Student: This site poses an awkward mix. Aromatic and greasy side chains sit among a crowd of arginines and lysines, so a binder has to cover the grease without leaving the positive charges unanswered. The site belongs to a transposase from Lactobacillus, and the sequence may be just one domain of it.
Target: MPTRLKKDIINYFKRFPITVRNKVKTVTMDLNYYYDIMAKELFPNAQVILDRFHIVQMLNRSFNSCRIQEMKKHKKGSWEYNLLKYYWKLYLKPFDDLEKVKPCYQSRLKDTLTQEQIVADGLSLNNELENTYNLMQDISKALKDRDTKKLRSLI
Starting design, a 94-residue minibinder: GAEELLEAAIPIAEKLQKEIARKMERAEGDEEKQEELRELREDVESAMEQIQLVAALMAFAEGEMEEAEEKIDETILEFVLDDLKEIKKEVKKQ

Backbone model:
Amino acid sequence: MPTRLKKDIINYFKRFPITVRNKVKTVTMDLNYYYDIMAKELFPNAQVILDRFHIVQMLNRSFNSCRIQEMKKHKKGSWEYNLLKYYWKLYLKPFDDLEKVKPCYQSRLKDTLTQEQIVADGLSLNNELENTYNLMQDISKALKDRDTKKLRSLI
Amino acid sequence: GAEELLEAAIPIAEKLQKEIARKMERAEGDEEKQEELRELREDVESAMEQIQLVAALMAFAEGEMEEAEEKIDETILEFVLDDLKEIKKEVKKQ
Repeated sequence: MPTRLKKDIINYFKRFPITVRNKVKTVTMDLNYYYDIMAKELFPNAQVILDRFHIVQMLNRSFNSCRIQEMKKHKKGSWEYNLLKYYWKLYLKPFDDLEKVKPCYQSRLKDTLTQEQIVADGLSLNNELENTYNLMQDISKALKDRDTKKLRSLI
Repeated sequence: GAEELLEAAIPIAEKLQKEIARKMERAEGDEEKQEELRELREDVESAMEQIQLVAALMAFAEGEMEEAEEKIDETILEFVLDDLKEIKKEVKKQ
């Protein structure tokens, strides 16, 4: 990425007070490690391990590209199309954070499903999606477990 | 490139957020229209979140991005831009 674009994005977020930027940091925690790494430049003195983040970034990019390509094979408004389009954030969440017991009505699917069921149905549409998802989950879990131990030792 | 797509998508999404908010204010008391506008607002918010995710990935690359990564980001942003244009058509109907 050009250095100018990186500076423009950082400058855009720096226009907001620290209280607003703290809200963005909270959303980043829900989206894996992505925003924690970027937050280091916006919130000085944050400790982040960049090499571990690279692997997760590459997998998320690959997953999202595959999801969009699979989605395009289906008619707009179909169950398969909606499952991949409107629920993209669920595929990026840790598996353990997905709701598995209490279903909720999903107007985009016209069905009552748990978050786990939504993800399972979406992954069933394409073997590459399922394989990439499982790898993302395994690597993210391993990195989180190691990062938590190291972070505690630094405090 | 991905930078041009990002710069094109952001103003469209921001304008739609403002237009939807204005139309929701004017539709006070019409629950069916309010529900339709809330879904469109959620769609724009989802598009903005995808834009923010890609922008963060691009910023994190520290000025050096592989050609394959840029093409993936372009693919995602092209979809988001097309999605925003479709949302704009639906907002106009409201």

Tutor: Computer predictions supply every structure and every binding outcome we discuss; none of it is measured. In the starting model, the binder's helix 2 lies over the target's W88 and K89 and reaches F53 and H54. Its helix 3 runs past R61, I68 and K85. That starting design is our first template, and each mutant is compared with the template of the moment.

Student: Take three substitutions in helix 3. E to N at position 64 replaces a residue that only grazes the target's M1. D to E at position 73 alters a salt bridge with R61. F to T at position 79 removes a ring packed on I68, M71 and K85. Does this mutant leave predicted binding unchanged?

Tutor: No, predicted binding goes down, and by a lot, so the template stays. The model settles on no placement for the mutant, which leaves no new contacts to read. T is smaller and less greasy than F, so the lost ring is a plausible contributor, but the three changes came together.

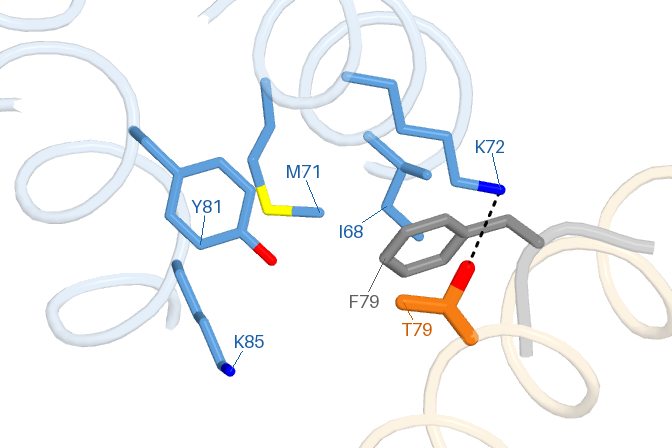
F to T at position 79, old side chain gray and new one orange, with the target's I68, M71, K72, Y81 and K85 in blue. Dashes in these pictures mark polar contacts in a single prediction; the text counts only contacts that most of the models share.

Student: Next, E to Y at position 39 in helix 2, where E lightly touches the target's S107 and R108, together with I to G at position 76 in helix 3, where I packs on N64 and I68. Is that mutant worth pursuing for binding?

Tutor: No, it is predicted to bind far worse, and the template is kept. Again no reliable pose emerges. G has no side chain to cover I68, which may be part of the problem, though Y39 can't be ruled out.

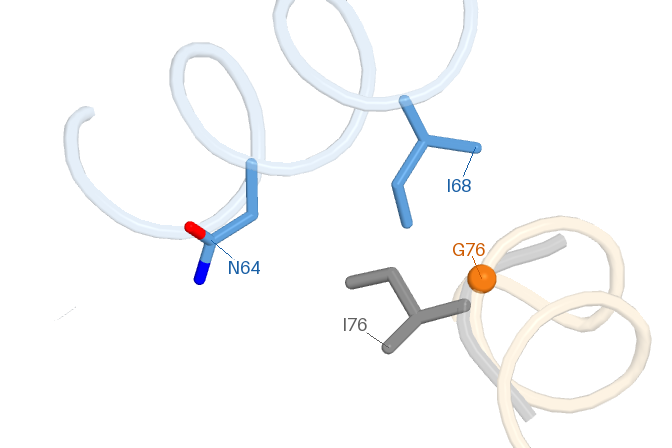
I to G at position 76, laid onto the earlier design's pose, with the target's N64 and I68.

Student: Now Q to H at position 50 in helix 2, where Q packs on the target's W88, plus E to L at position 64, the residue that grazes M1. Is this mutant going to bind the target worse?

Tutor: Yes, much worse by prediction, so the template doesn't change. The mutant's position on the target stays unresolved, and nothing in the old contacts says which substitution matters more.

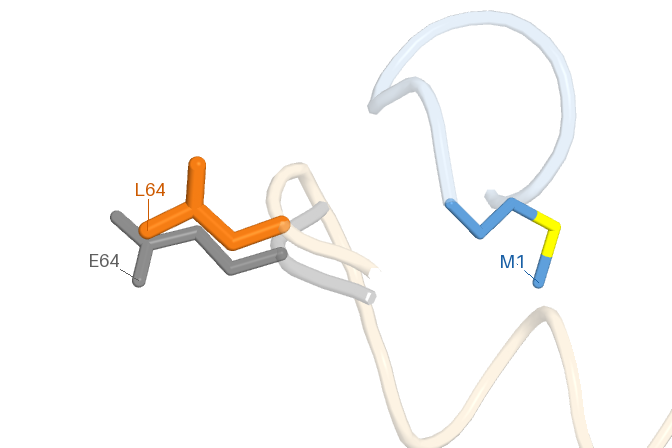
E to L at position 64, laid onto the earlier design's pose, with the target's M1.

Student: What about F to M at position 60, E to A at position 69 and F to S at position 79? F60, at the end of helix 2, packs on the target's L50, F53, H54 and Q57. E69 packs on R61 and forms a salt bridge with it, and F79 covers I68, M71 and K85. Does binding hold steady?

Tutor: No, the model has it going down, though less steeply than in the earlier mutants. The template stands. No dependable pose comes out. Two aromatic rings are gone at once, which probably costs greasy contact, but the share owed to each substitution is unknown.

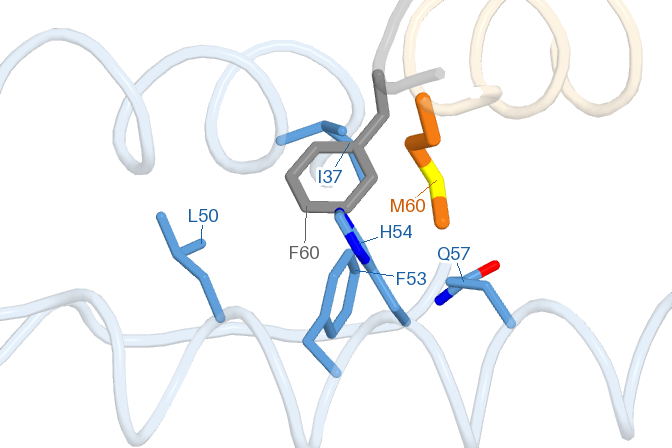
F to M at position 60, with the target's I37, L50, F53, H54 and Q57.

Student: Then consider E to A at position 69 again, this time with M to E at position 65, where M just brushes the target's M1 and R61. The salt bridge from E69 to R61 would go. Is this one worth pursuing?

Tutor: Yes, it is predicted to bind far better, and it becomes the new template with both substitutions. The binder shifts on the target. A69 still packs on R61, while E65 only skims M58. F60 gains Y35 and loses H54, and I72 lets go of S65. Those contacts don't account for so large a gain, and neither substitution can claim it alone.

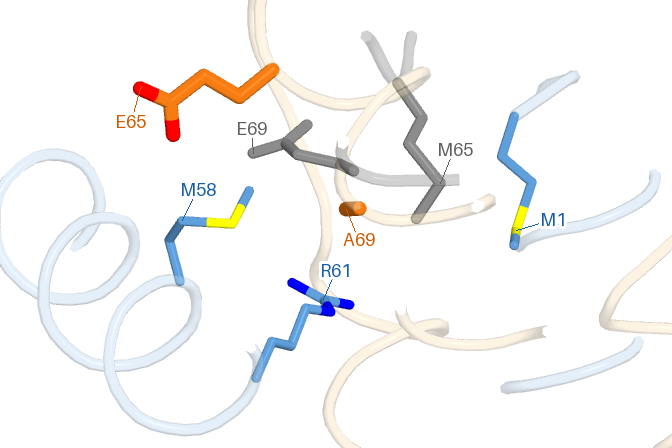
E to A at position 69 and M to E at position 65, with the target's M1, M58 and R61.

Student: On that template, I to S at position 10 changes a helix 1 residue with no steady target contact. S to Y at position 46 changes one that hydrogen-bonds to the target's W88, and E to N at position 62, in the loop, one that lightly meets H54. Will the mutant bind worse?

Tutor: Yes, far worse according to the model, so the template carries on unaltered. There is no trustworthy pose to inspect. Y is much larger than S and may crowd the space beside W88, but the other two changes could also contribute.

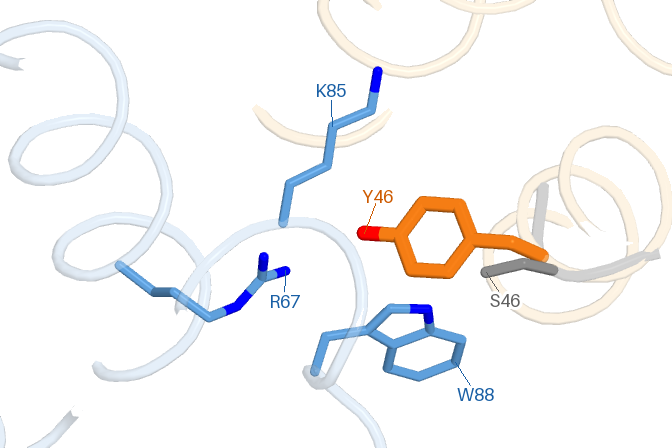
S to Y at position 46, laid onto the earlier design's pose, with the target's R67, K85 and W88.

Student: Suppose F becomes R at position 60, where F now packs on the target's Y35, M38 and F53, and A becomes L at position 61, which only grazes R61. Is binding unaffected?

Tutor: No, it is expected to drop sharply, and the template remains. The binder moves, and R60 makes only passing contact with Y34, D36, H54 and Q57. L61 still does little more than touch R61. A charged side chain probably replaces a ring poorly among these greasy neighbors, though A to L came along with it.

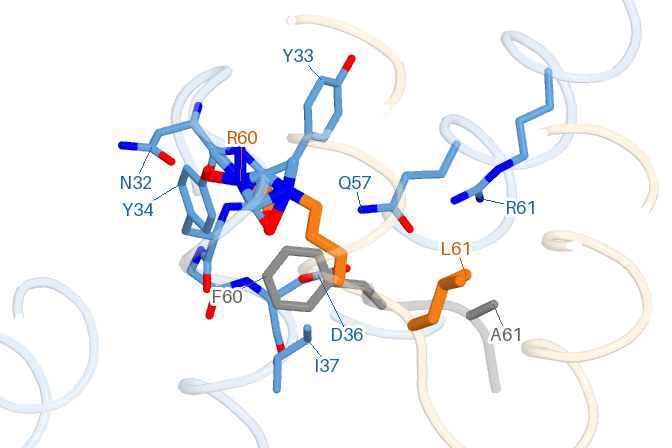
F to R at position 60 and A to L at position 61, with the target's N32, Y33, Y34, Y35, D36, I37, Q57 and R61.

Student: Three more: L to S at position 57, I to E at position 72 and T to I at position 75. L57 packs on the target's Q57 and R61, and its backbone hydrogen-bonds to R61. I72 packs on R61, and T75 barely meets S65. Is this mutant worth taking further?

Tutor: Yes, the prediction is better binding, and all three substitutions enter the template. After a shift in pose, S57 hydrogen-bonds to R61. E72 packs on R61, S62 and S65 and hydrogen-bonds to S62, while I75 packs on S65, I68 and Q69. F60 also reaches D36, and I76 reaches R61. A negative E beside a positive R is a sensible match, but the gain belongs to the set.

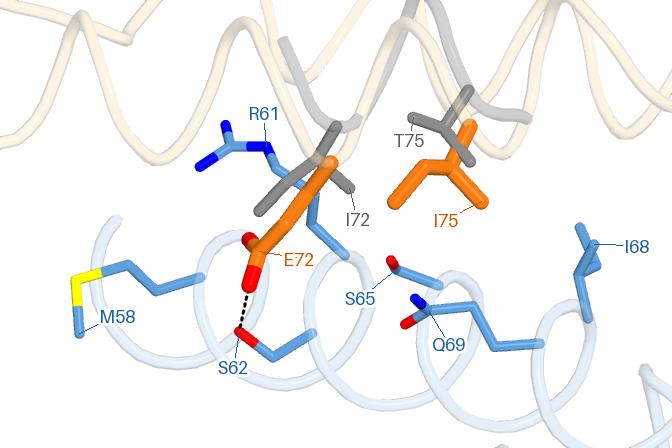
I to E at position 72 and T to I at position 75, with the target's M58, R61, S62, S65, I68 and Q69.

Student: From there, E to R at position 49 would replace a residue that packs on the target's W88 and K89 and forms a salt bridge with K89. S to G at position 57 removes the partner of R61, and F to L at position 79 swaps the ring over I68, M71 and K85 for a greasy chain. Does the mutant bind worse?

Tutor: Yes, a great deal worse in the model, and the template is retained. The pose is too uncertain to interpret. R49 would set a positive charge near K89, a likely source of repulsion, though three changes share the result.

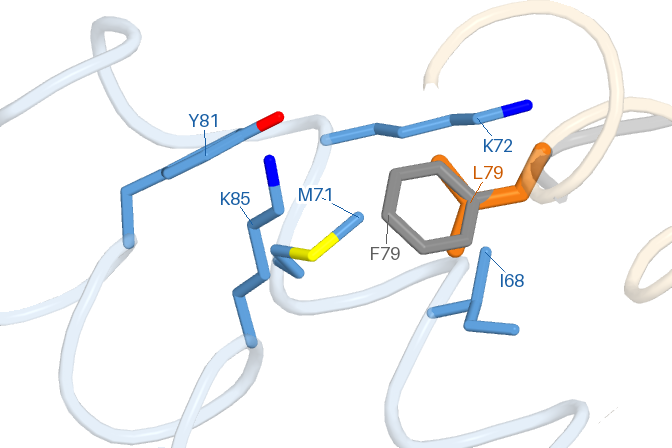
F to L at position 79, laid onto the earlier design's pose, with the target's I68, M71, K72, Y81 and K85.

Student: Let me try two charge removals in helix 3: D to N at position 73, where D packs on the target's R61, and D to S at position 83, which holds a salt bridge with K85. Is predicted binding the same afterward?

Tutor: No, it goes down, so neither change is kept. N73 still packs on R61, but S83 only grazes K85. E39 picks up a salt bridge with R108, while F60 loses D36 and E72 loses its hydrogen bond to S62. The missing charge pair at K85 is the likeliest cost.

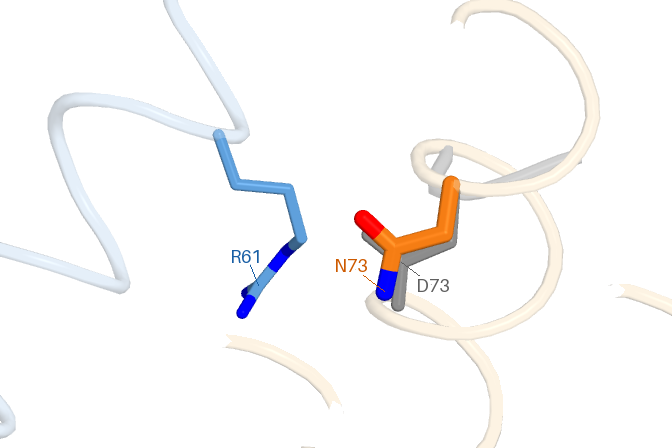
D to N at position 73, the old binder laid onto the new pose, with the target's R61.

Student: How about A to L at position 61, which has no steady contact now, A to Q at position 69, where A packs on the target's R61, and E to V at position 72, where E packs on R61, S62 and S65 and hydrogen-bonds to S62? Is that a mutant to pursue?

Tutor: No, predicted binding is far worse, and the template holds. The pose shifts. Q69 hydrogen-bonds to R61 and S57 packs on it, but V72 keeps only R61, L61 merely brushes it, and D73 and F60 lose R61 and D36 respectively. V can't offer R61 a negative charge, which may matter here, with the other two changes as possible accomplices.

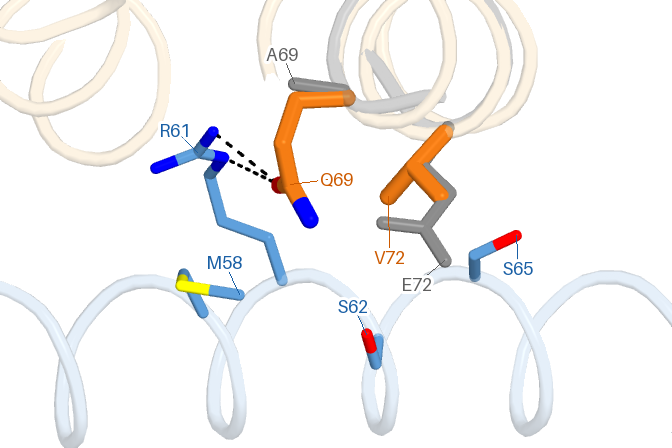
E to V at position 72 and A to Q at position 69, the old binder laid onto the new pose, with the target's M58, R61, S62 and S65.

Student: Try Q to E at position 50, where Q packs on the target's W88, with E to I at position 65, where E now hydrogen-bonds to H54. Is the result weaker binding?

Tutor: Yes, much weaker by prediction, and the template stays put. E50 actually gains a salt bridge with R67 and still packs on W88. I65 packs on M58 but can't replace the hydrogen bond to H54, and F60 loses D36 as the binder shifts. That lost polar contact is a plausible reason, but the pair isn't separated.

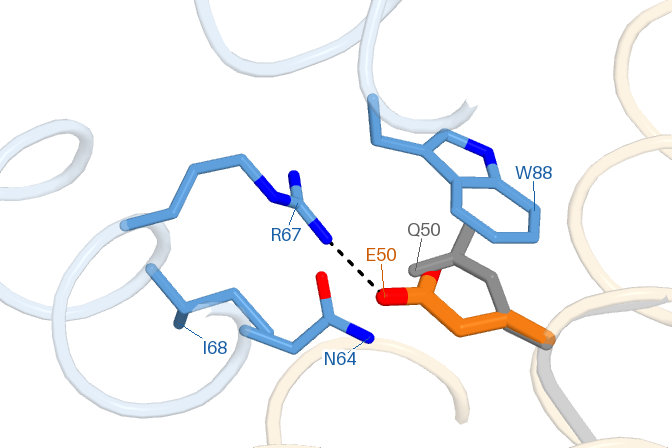
Q to E at position 50, the old binder laid onto the new pose, with the target's N64, R67, I68 and W88.

Student: Now a gentler pair: E to D at position 49, where E packs on the target's W88 and K89 with a salt bridge to K89, and S to A at position 57, where S hydrogen-bonds to R61. Does this leave binding unchanged?

Tutor: Yes, about unchanged in the prediction, so the template isn't replaced. D49 keeps every one of those contacts. A57 packs on the target's Q57, and its backbone hydrogen-bonds to R61. Q50 also gains a hydrogen bond to R67. D carries the same charge as E, which fits the steady result.

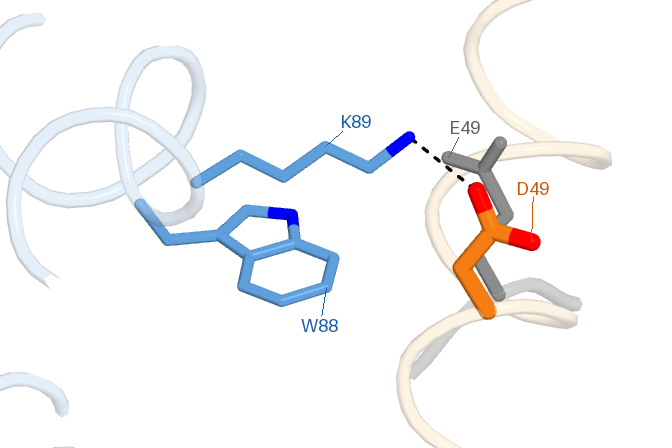
E to D at position 49, with the target's W88 and K89.

Student: L to Y at position 53 changes a helix 2 residue that lightly touches the target's Q57, N64, W88 and L92. E to T at position 72 changes the one that packs on R61, S62 and S65 and hydrogen-bonds to S62. Is this mutant worth pursuing?

Tutor: No, it is modelled as binding far worse, so the template survives. Y53 hydrogen-bonds to N60 and packs on N60 and L92. T72 keeps R61 and S65 only, and in the shifted pose D73 and I76 both lose R61. T brings no charge to R61, a possible weakness that the new contacts at Y53 don't offset.

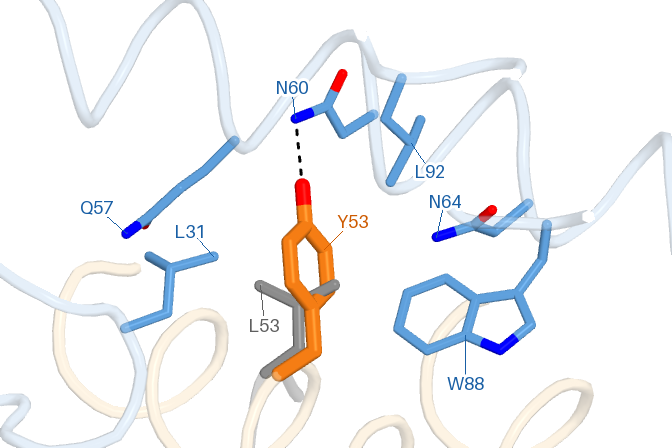
L to Y at position 53, with the target's L31, Q57, N60, N64, W88 and L92.

Student: Next, E to A at position 49, which gives up the salt bridge with the target's K89, L to K at position 53, beside Q57, N64, W88 and L92, and E to N at position 86, which just touches K76. Will it bind worse?

Tutor: Yes, far worse by the model's ranking, and the template is unchanged. A49 packs only on W88. K53 still merely skims Q57, W88 and L92, N86 still grazes K76, and I76 loses R61 in a shifted pose. Leaving K89 without its negative partner probably hurts, though K53 may hurt too.

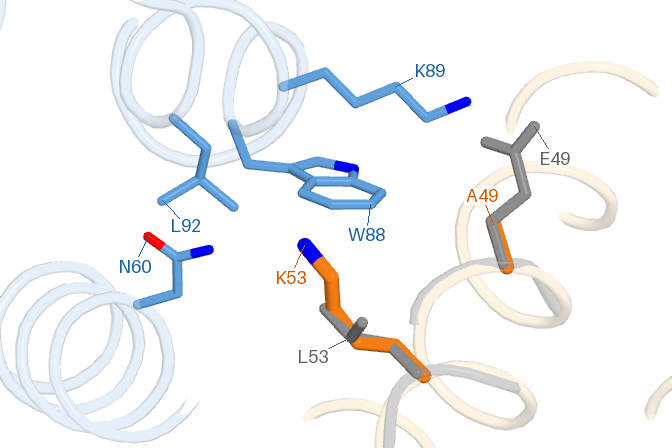
L to K at position 53 and E to A at position 49, the old binder laid onto the new pose, with the target's N60, W88, K89 and L92.

Student: What if Q becomes I at position 50, which packs on the target's W88, L becomes T at position 53, with its light touches on Q57, N64, W88 and L92, and D becomes Y at position 73, which packs on R61? Does binding stay level?

Tutor: No, a large drop is predicted, and the template remains. I50 still packs on W88, and Y73 both packs on and hydrogen-bonds to R61. F60 gains H54. But T53 has no steady contact, and S57 loses its hydrogen bond to R61 as the pose moves. T is smaller and less greasy than L, which may explain some of the loss.

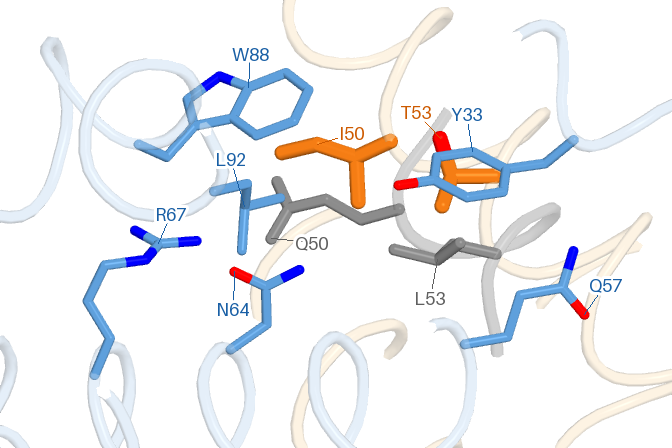
L to T at position 53 and Q to I at position 50, with the target's Y33, Q57, N64, R67, W88 and L92.

Student: D to N at position 73 comes back, again replacing a D that packs on the target's R61, now with A to T at position 56, where A scarcely touches Q57. Is this mutant worth pursuing for binding?

Tutor: Yes, it is predicted to bind better, and both substitutions join the template. T56 packs on F53 and Q57, and N73 still packs on R61, even though F60 loses D36 and E72 its hydrogen bond to S62. T is larger than A and can cover more surface, a likely help. N73 was also in a mutant that fared worse, alongside S83, so it appears tolerable rather than clearly beneficial.

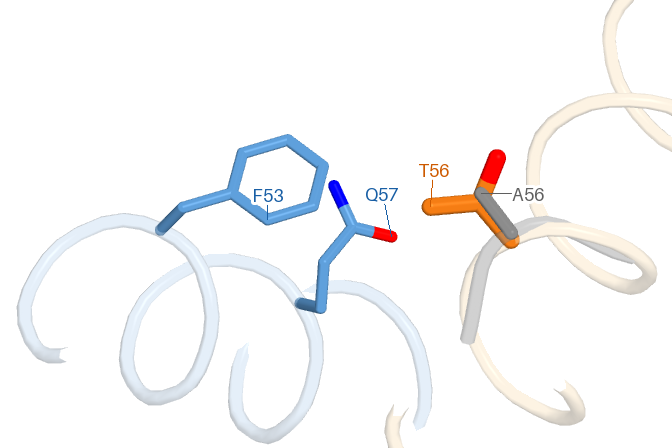
A to T at position 56, the old binder laid onto the new pose, with the target's F53 and Q57.

Student: And D to A at position 43, L to I at position 53 and D to E at position 83? D43 forms a salt bridge with the target's R108, L53 now packs on W88, and D83 pairs with K85. Is the mutant going to bind worse?

Tutor: Yes, worse by prediction, so the template is kept. I53 still packs on W88 and E83 keeps its salt bridge with K85, but A43 has no steady contact. The pose shifts, E72 regains its hydrogen bond to S62, and E62 loses H54. The lost charge pair at R108 is the clearest candidate.

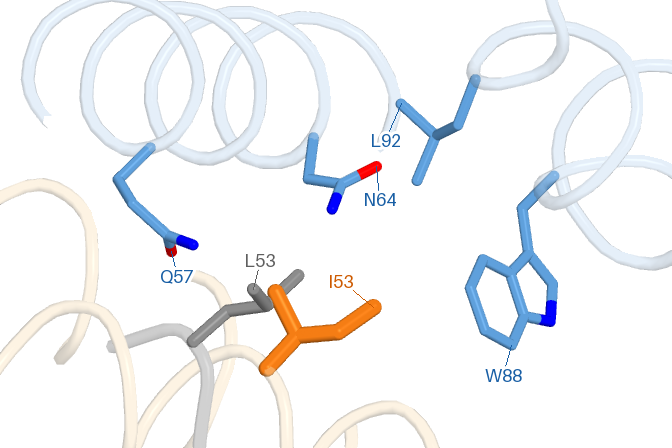
L to I at position 53, with the target's Q57, N64, W88 and L92.

Student: Which design ends up best, then?

Tutor: The last template, with T56, S57, E65, A69, E72, N73 and I75 in place of the original residues. It is predicted to bind far better than the starting design.
Final design: GAEELLEAAIPIAEKLQKEIARKMERAEGDEEKQEELRELREDVESAMEQIQLVATSMAFAEGEEEEAAEKENEIILEFVLDDLKEIKKEVKKQ

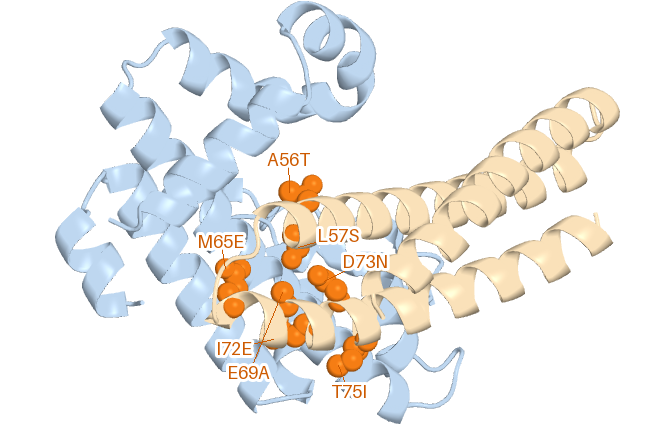
The whole final complex, target pale blue and binder pale orange, with the side chains that differ from the start as orange spheres.

Student: So what does this target want from a binder?

Tutor: The predictions favor grease where the target is greasy and negative charge where it is positive. F at 60 and 79 covers the neighborhoods of F53 and I68; every replacement tried there ranked lower, always in company. I at 75 and 76 adds cover around I68, and L at 53 suits W88 better than Y, K, T or I appeared to, with the same caveat.

For charge, an acid at 49 answers K89: D held level, while A and R came with large losses. D43 pairs with R108 and D83 with K85. R61 is the hub, met by E65 and E72, with S57, A69 and N73 close by. At 72, E is favored over I, V and T, though never tested alone. Not every spot beside R61 needs a charge, since A69 and N73 both sit in the best design.

Q50 is best left alone, as H, E and I all came with large losses, even when E gained a salt bridge. What the predictions warn against is a positive charge facing the lysines, small or polar residues in place of the rings, and trusting one new contact to make up for a shifted pose.